# Nanobody replacements against an FeS cluster biogenesis domain-containing protein

The target is an FeS cluster biogenesis domain-containing protein from Heliomicrobium.

Target sequence: MQWVIDEDIRPTLAERGDVFTVELTRICASGGCSCVDIYYPVLRPGLPDQPEYYLTGQAEGFTIHYPRVLQLIDADQPAQVKKAGRWSNGEFDVENVRVL

Starting nanobody, numbered sequentially along the chain: QVQLVESGGGLVQAGGSLRLSCAASGFTVSTYTSAWYRQAPGKEREWVAAIYRNGGTTRYADSVKGRFTISRDNAKNTVYLQMNSLKPEDTAVYYCNVWYKDSSGDYRSYWGQGTQVTVSA

Folding the sequences together gives this model.
Amino acid sequence: MQWVIDEDIRPTLAERGDVFTVELTRICASGGCSCVDIYYPVLRPGLPDQPEYYLTGQAEGFTIHYPRVLQLIDADQPAQVKKAGRWSNGEFDVENVRVL
Amino acid sequence: QVQLVESGGGLVQAGGSLRLSCAASGFTVSTYTSAWYRQAPGKEREWVAAIYRNGGTTRYADSVKGRFTISRDNAKNTVYLQMNSLKPEDTAVYYCNVWYKDSSGDYRSYWGQGTQVTVSA
């Protein structure tokens, strides 16, 4: 899987480190008594807790551990790391990827 | 000044063994998570093994599980990778990596310079 980093966030990413993990963050999509789990990918620094469930990718000086279940949405385009949107729990979002 | 120095690489026949060492200076290695990565020519760097600071829990890539053992000697401030039953596909430069989260919440990662392992058929 190929990875690209948006140029406007590269300095911020470099301040956080050079080894990162894509985590699938669970969100409860209901404020009531039932929850629908939604998993979205968030990039965080450091090794995963169980790295054997991850693959390793490279993005211009950064090492990225990503879940084995992660797939490209558009296989002709790389996975993209970008500045997080206002709804994200993380500082960096991952685009063009989905869970199998 | 933080420094990591790998050693113990070399040429070995298939089925042989090597022990890699990663000597740390400028910090106490047992307070950090340590890992080994490898990179073969024309391939991406891949994770091999990790030893976590939380009492030394170890994890391994499927390709090396049962053959490689990561360990730490706190008295020598050194991380080891014992490699047994070596195969030609284990040929790579092996890199030691440590990382920690500092008091301001930023992650820091350090890499050694690498040691060459060559496994001949």
């Amino acid at each position: 899987m190929q990875w690209v980093i948006d140029e406007d966030i590269r300095p911020t990413l470099a301040e956080r480190g050079d080894v990162f993990t894509v985590e699938l963050t669970r969100i409860c999509a209901s404020g009531g008594c039932s929850c629908v789990d939604i998993y979205y990918p968030v990039l965080r620094p450091g090794l995963p807790d169980q790295p054997e469930y991850y693959l390793t990718g490279q993005a211009e000086g950064f090492t990225i551990h990503y879940p084995r279940v992660l797939q490209l949405i558009d296989a002709d385009q790389p996975a993209q790391v970008k500045k997080a949107g206002r709804w994200s729990n993380g500082e960096f979002d991952v685009e063009n990827v989905r869970v199998l | 000044q933080v420094q990591l120095v790998e050693s113990g690489g070399g040429l070995v026949q298939a089925g042989g063994s090597l022990r890699l060492s990663c000597a740390a200076s400028g910090f106490t290695v047992s307070t950090y998570t340590s890992a080994w990565y490898r990179q073969a020519p024309g391939k991406e760097r891949e994770w091999v093994a990790a030893i976590y600071r939380n009492g030394g829990t170890t994890r391994y890539a499927d390709s090396v599980k049962g053959r490689f053992t990561i360990s730490r000697d706190n008295a020598k401030n050194t991380v080891y990778l014992q490699m047994n039953s070596l195969k030609p596909e284990d040929t790579a430069v092996y890199y030691c990596n440590v990382w920690y989260k500092d008091s301001s919440g930023d992650y820091r990662s350090y890499w050694g310079q690498g040691t060459q392992v060559t496994v001949s058929a």

All structures here are computed, and every statement about binding is a prediction drawn from a modeled interface rather than a measurement.

## Mutant 1: S109Y

S109Y, in CDR3 of the starting nanobody (our first template), is predicted to bind much more weakly. Ser109 hydrogen bonds to the target's Asp18, whereas the mutant has no reliable modeled placement on the target. Tyrosine also has a hydroxyl, but carries it beyond a bulky ring, probably too far out to make the same bond.

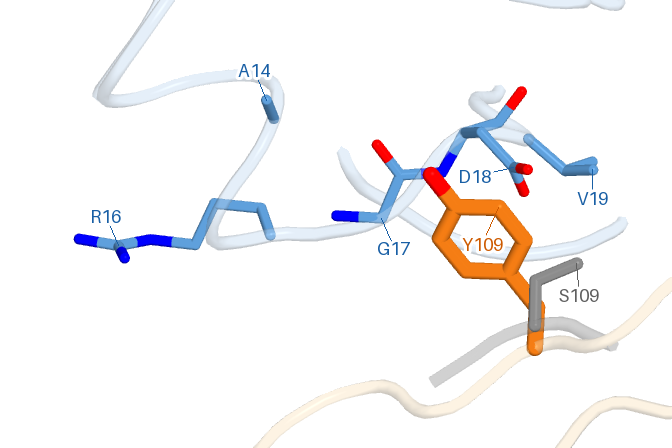
S109Y overlaid on the template's pose near target Arg16, Asp18 and Val19, with the old side chain gray, the new one orange and target residues blue. Each close-up shows one of several predicted models, with close polar atoms joined by dashes; some don't hold up in repeat predictions, and the text doesn't count them.

## Mutant 2: Y107W

Y107W, also in CDR3, is expected to reduce affinity sharply. The template's Tyr107 rests against target Pro45 and Gly46. With tryptophan the binding arrangement becomes uncertain, so there are no new contacts to compare. The larger indole may be hard to fit here.

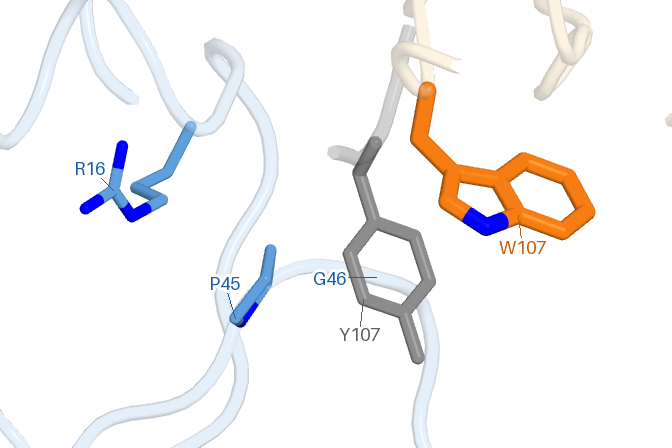
Y107W overlaid on the template's pose, with target Arg16, Pro45 and Gly46.

## Mutant 3: Y107F

The Y107F replacement is computed to be unfavorable, though less so than tryptophan. Phenylalanine keeps the ring that lies against target Pro45 and Gly46 and drops only the hydroxyl, yet the complex cannot be modeled with confidence. Polarity may matter here, although the template shows no Tyr107 hydrogen bond to the target that would explain it.

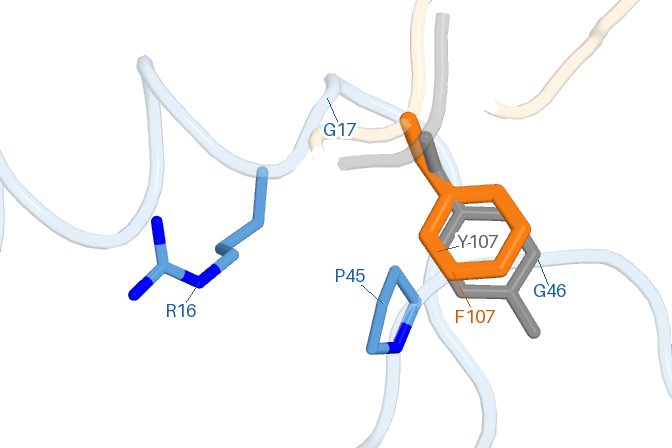
Y107F with target Arg16, Gly17, Pro45 and Gly46.

## Mutant 4: R59Y

With R59Y in CDR2, the nanobody is predicted to bind far more weakly. Arg59 lies against target Pro51 and forms a salt bridge with Glu52, while the mutant finds no dependable binding position. Tyrosine could in principle cover a proline, but it has no positive charge to offer the glutamate.

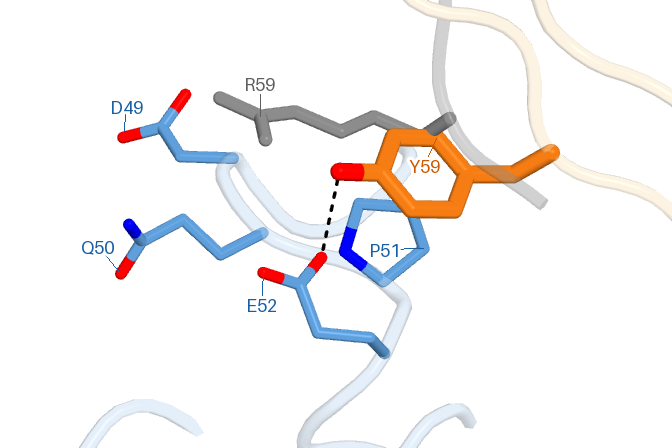
R59Y beside target Asp49, Gln50, Pro51 and Glu52.

## Mutant 5: R59K

R59K is computed to be strongly unfavorable too. Lysine keeps the charge, but the model no longer places the nanobody reliably, so charge alone seems insufficient. Arginine's longer reach and flat guanidinium group may be what let it touch target Pro51 while pairing with Glu52.

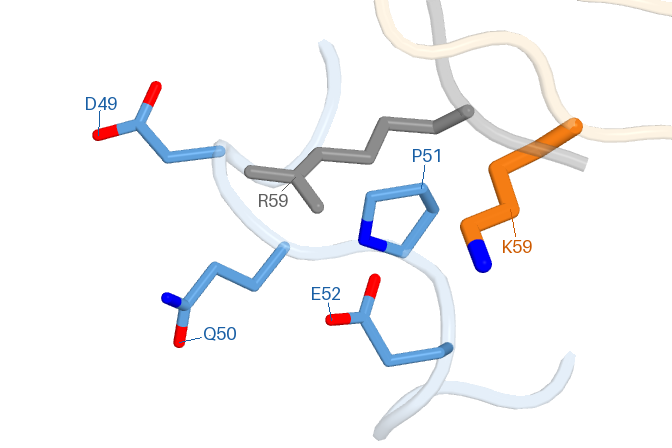
R59K beside target Asp49, Gln50, Pro51 and Glu52.

## Mutant 6: Y107Q

Y107Q is expected to leave affinity about unchanged. In place of tyrosine's contact with target Pro45 and Gly46, glutamine only grazes Glu15, Arg16, Gly17 and Pro45. The nanobody's Glu44 also loses its hydrogen bond to the backbone of target Gln58. An aromatic ring is apparently dispensable at 107 in this template, but with no gain, tyrosine stays.

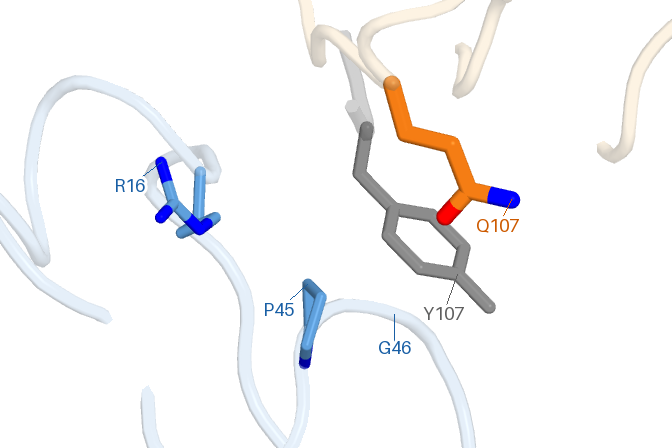
Y107Q with target Arg16, Pro45 and Gly46.

## Mutant 7: Y52D

The CDR2 replacement Y52D is predicted to bind more weakly. Tyr52 hydrogen bonds to the backbone of target Pro48 and Asp49 and leans on Asp49 and Pro51. The mutant's placement is uncertain. Aspartate is probably too short to reproduce these contacts, and it would bring negative charge toward an already acidic loop.

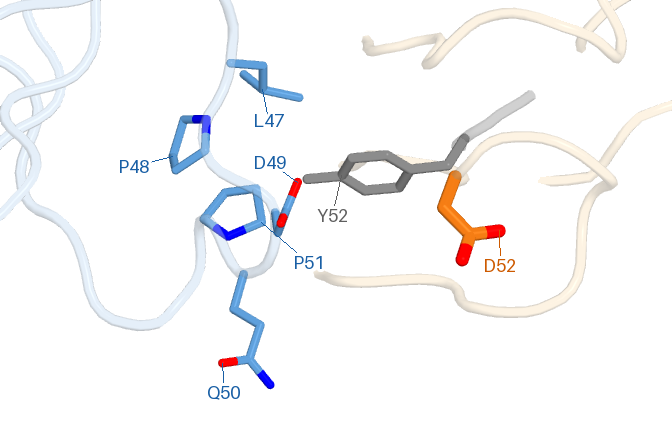
Y52D and the target loop from Leu47 to Pro51.

## Mutant 8: Y52S

Y52S is likewise expected to reduce affinity, and again no trustworthy arrangement emerges. Serine is neutral and keeps a hydroxyl, so repulsion cannot explain both results at this position. More likely, the tyrosine ring is needed to cover target Pro51 and to hold a hydrogen-bonding group within reach of the loop's backbone.

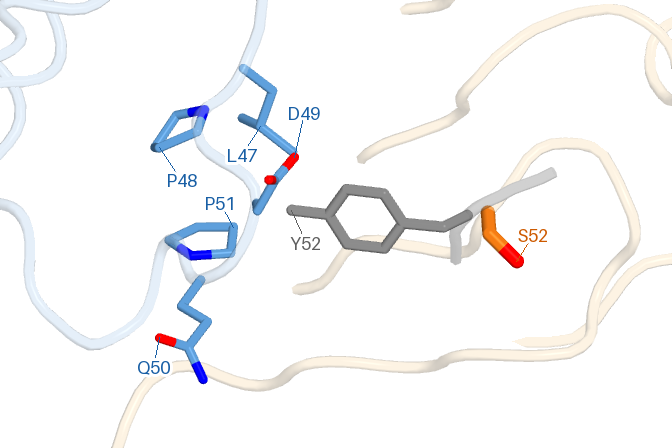
Y52S and the target loop from Leu47 to Pro51.

## Mutant 9: S109R

A large drop in affinity is expected from S109R. Trading serine's hydrogen bond to target Asp18 for a salt bridge sounds reasonable, but the mutant has no well-defined position on the target. Arginine and tyrosine are both much larger than serine, which suggests that space is limited here, even for a complementary charge.

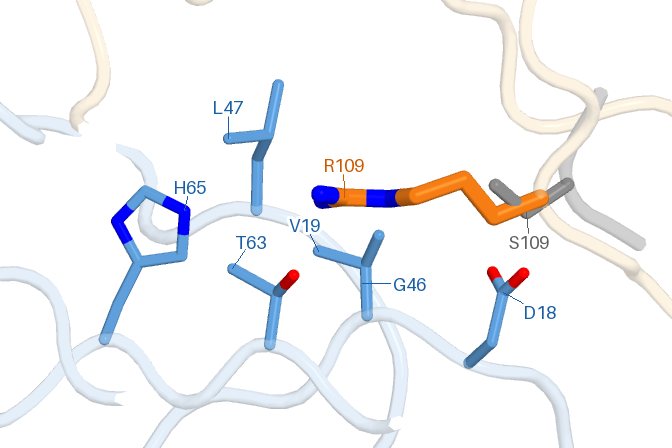
S109R overlaid on the template's pose, with target Asp18, Val19, Gly46, Leu47, Thr63 and His65.

## Mutant 10: Y107D

Y107D is computed to be roughly neutral. Aspartate keeps the contact with target Pro45 but not Gly46, and the nanobody's Glu44 no longer rests against target Gln58. So far, position 107 tolerates glutamine and aspartate better than phenylalanine or tryptophan. That hints at a preference for polar side chains, though the contacts do not establish why. The template is still the starting design.

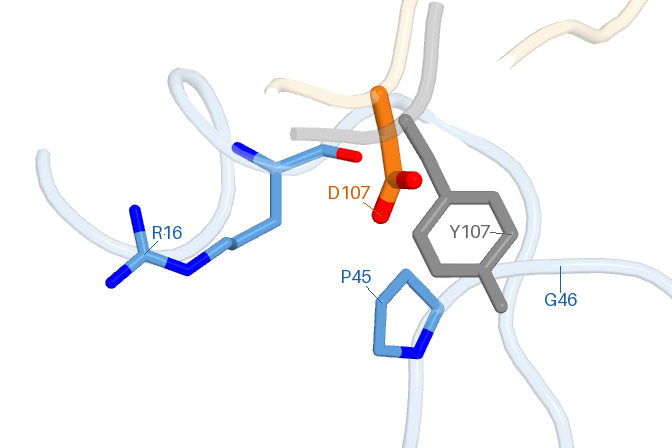
Y107D with target Arg16, Pro45 and Gly46.

## Mutant 11: W99I

W99I, in CDR3, is predicted to bind more tightly. Trp99 lies against target Gly46 and Leu47, while isoleucine keeps Leu47 and exchanges Gly46 for Val19. A compact, branched hydrocarbon plausibly fits these aliphatic side chains better than a broad, flat indole does. This mutant becomes the template.

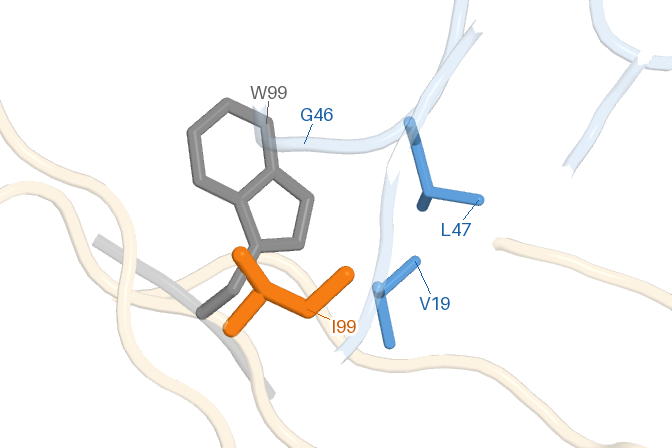
W99I with target Val19, Gly46 and Leu47.

## Mutant 12: K101Y

Adding K101Y in CDR3 is expected to enhance affinity. Neither the lysine nor the tyrosine makes a lasting contact with the target, and the nanobody's Asp106 actually loses its salt bridge to target Arg16. The contacts therefore do not explain the gain, though an effect on the shape of CDR3 is possible. The template now carries W99I and K101Y.

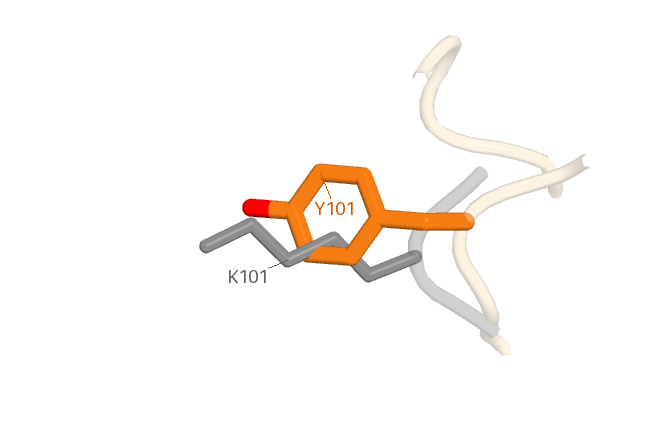
K101Y, with no target residue close enough to be drawn.

## Mutant 13: R108K

Predicted binding hardly changes with R108K in CDR3. Arg108 hydrogen bonds to the backbone of target Glu15 in the starting design, but only brushes that residue in the current template. Lysine makes no persistent contact, and the nanobody's Tyr52 stops leaning on target Asp49. Unlike Arg59, this arginine seems to have little left to lose. The replacement is not kept.

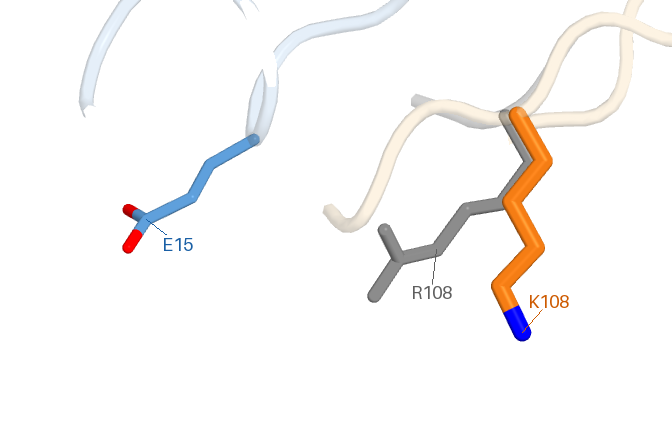
R108K near target Glu15.

## Mutant 14: R59T

R59T is computed to be highly unfavorable. The template's Arg59 still touches target Pro51 and pairs with Glu52, but with threonine the model cannot settle on a complex. Short and uncharged, threonine cannot form the salt bridge. Together with tyrosine and lysine, it points to a need for arginine's particular combination of charge, length and shape.

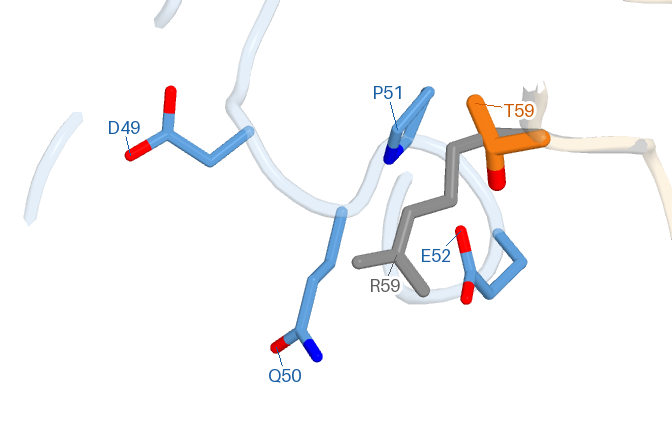
R59T overlaid on the template's pose, with target Asp49, Gln50, Pro51 and Glu52.

## Mutant 15: S109Y

On the template carrying W99I and K101Y, S109Y is again predicted to bind much more weakly. Serine still hydrogen bonds to target Asp18, and the tyrosine mutant still cannot be positioned with any certainty. The other CDR3 changes do not appear to have made room for a ring, so Ser109 stays.

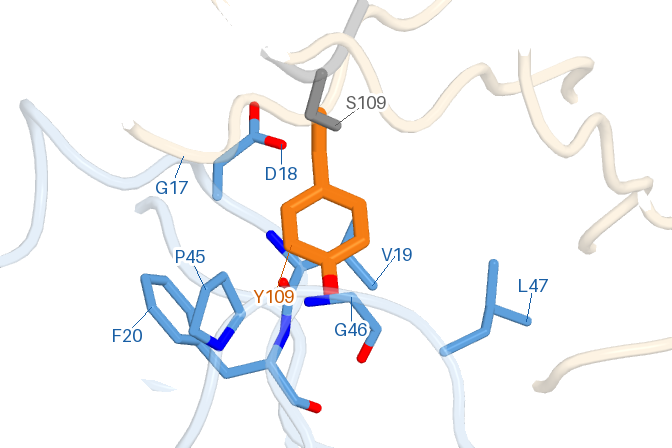
S109Y overlaid on the template's pose, with target Gly17 to Phe20 and Pro45 to Leu47.

## Mutant 16: D102S

D102S, in CDR3, is computed to be favorable. Neither aspartate nor serine holds a contact with the target, and the changes appear at other nanobody residues. Tyr101 now rests on target Gly46 and hydrogen bonds to the backbone of Leu47. Tyr107 leaves Gly46 and picks up Gly17, while Tyr52 loses its side-on contact with Asp49.

The benefit is probably indirect: removing the aspartate may let CDR3 settle with Tyr101 against the target. D102S is only tested alongside W99I and K101Y, so it may depend on them. It joins the template.

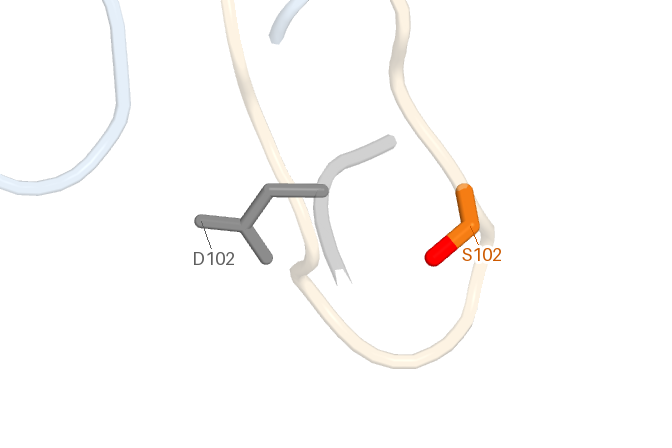
D102S with the previous nanobody overlaid on the new pose and no target residue close enough to be drawn.

## The resulting design

The best design combines W99I, K101Y and D102S. It is predicted to bind much more tightly than the starting nanobody, and its interface is modeled with confidence.

Final sequence: QVQLVESGGGLVQAGGSLRLSCAASGFTVSTYTSAWYRQAPGKEREWVAAIYRNGGTTRYADSVKGRFTISRDNAKNTVYLQMNSLKPEDTAVYYCNVIYYSSSGDYRSYWGQGTQVTVSA

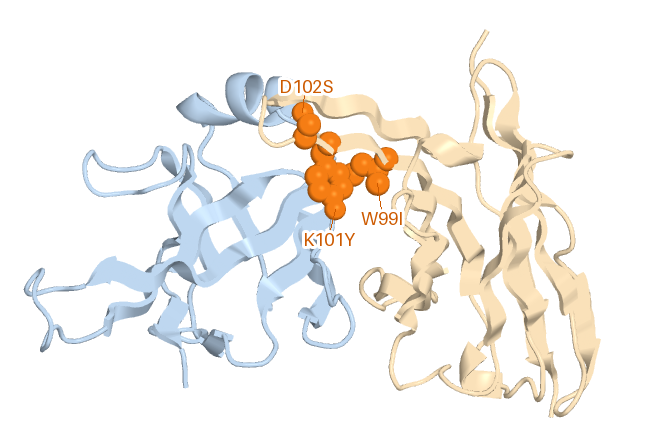
The final complex, with the target pale blue, the nanobody pale orange and the side chains changed by W99I, K101Y and D102S as orange spheres.

## What this target wants from a binder

Along the target's Pro48 to Glu52 loop, the predictions favor keeping the nanobody's Tyr52 and Arg59. Both lie against Pro51, with the tyrosine bonding to the Pro48 backbone and the arginine pairing with Glu52. Avoid short side chains at 52 and even the conservative lysine at 59.

At target Asp18, they favor a small hydrogen-bond donor at nanobody position 109, namely serine rather than tyrosine or arginine. Tyr107 also bonds to Asp18 in the final design and touches Arg16, Gly17 and Pro45. Avoid phenylalanine and tryptophan at 107. Glutamine and aspartate are tolerated in the starting design, but are untested in the final arrangement.

Against target Val19 and Leu47, the predictions favor isoleucine over tryptophan at nanobody position 99. They also favor tyrosine at 101, which reaches the target's Pro45 to Leu47 stretch once the neighboring position 102 is serine.

The framework supplies the rest of the modeled interface. Nanobody Tyr37 and Trp47 meet target Thr56 and His65, Arg45 rests on Gln58, and Trp111 bonds to Asp18 and touches Val19. None of these positions is varied here, so the case for keeping them rests on their contacts alone.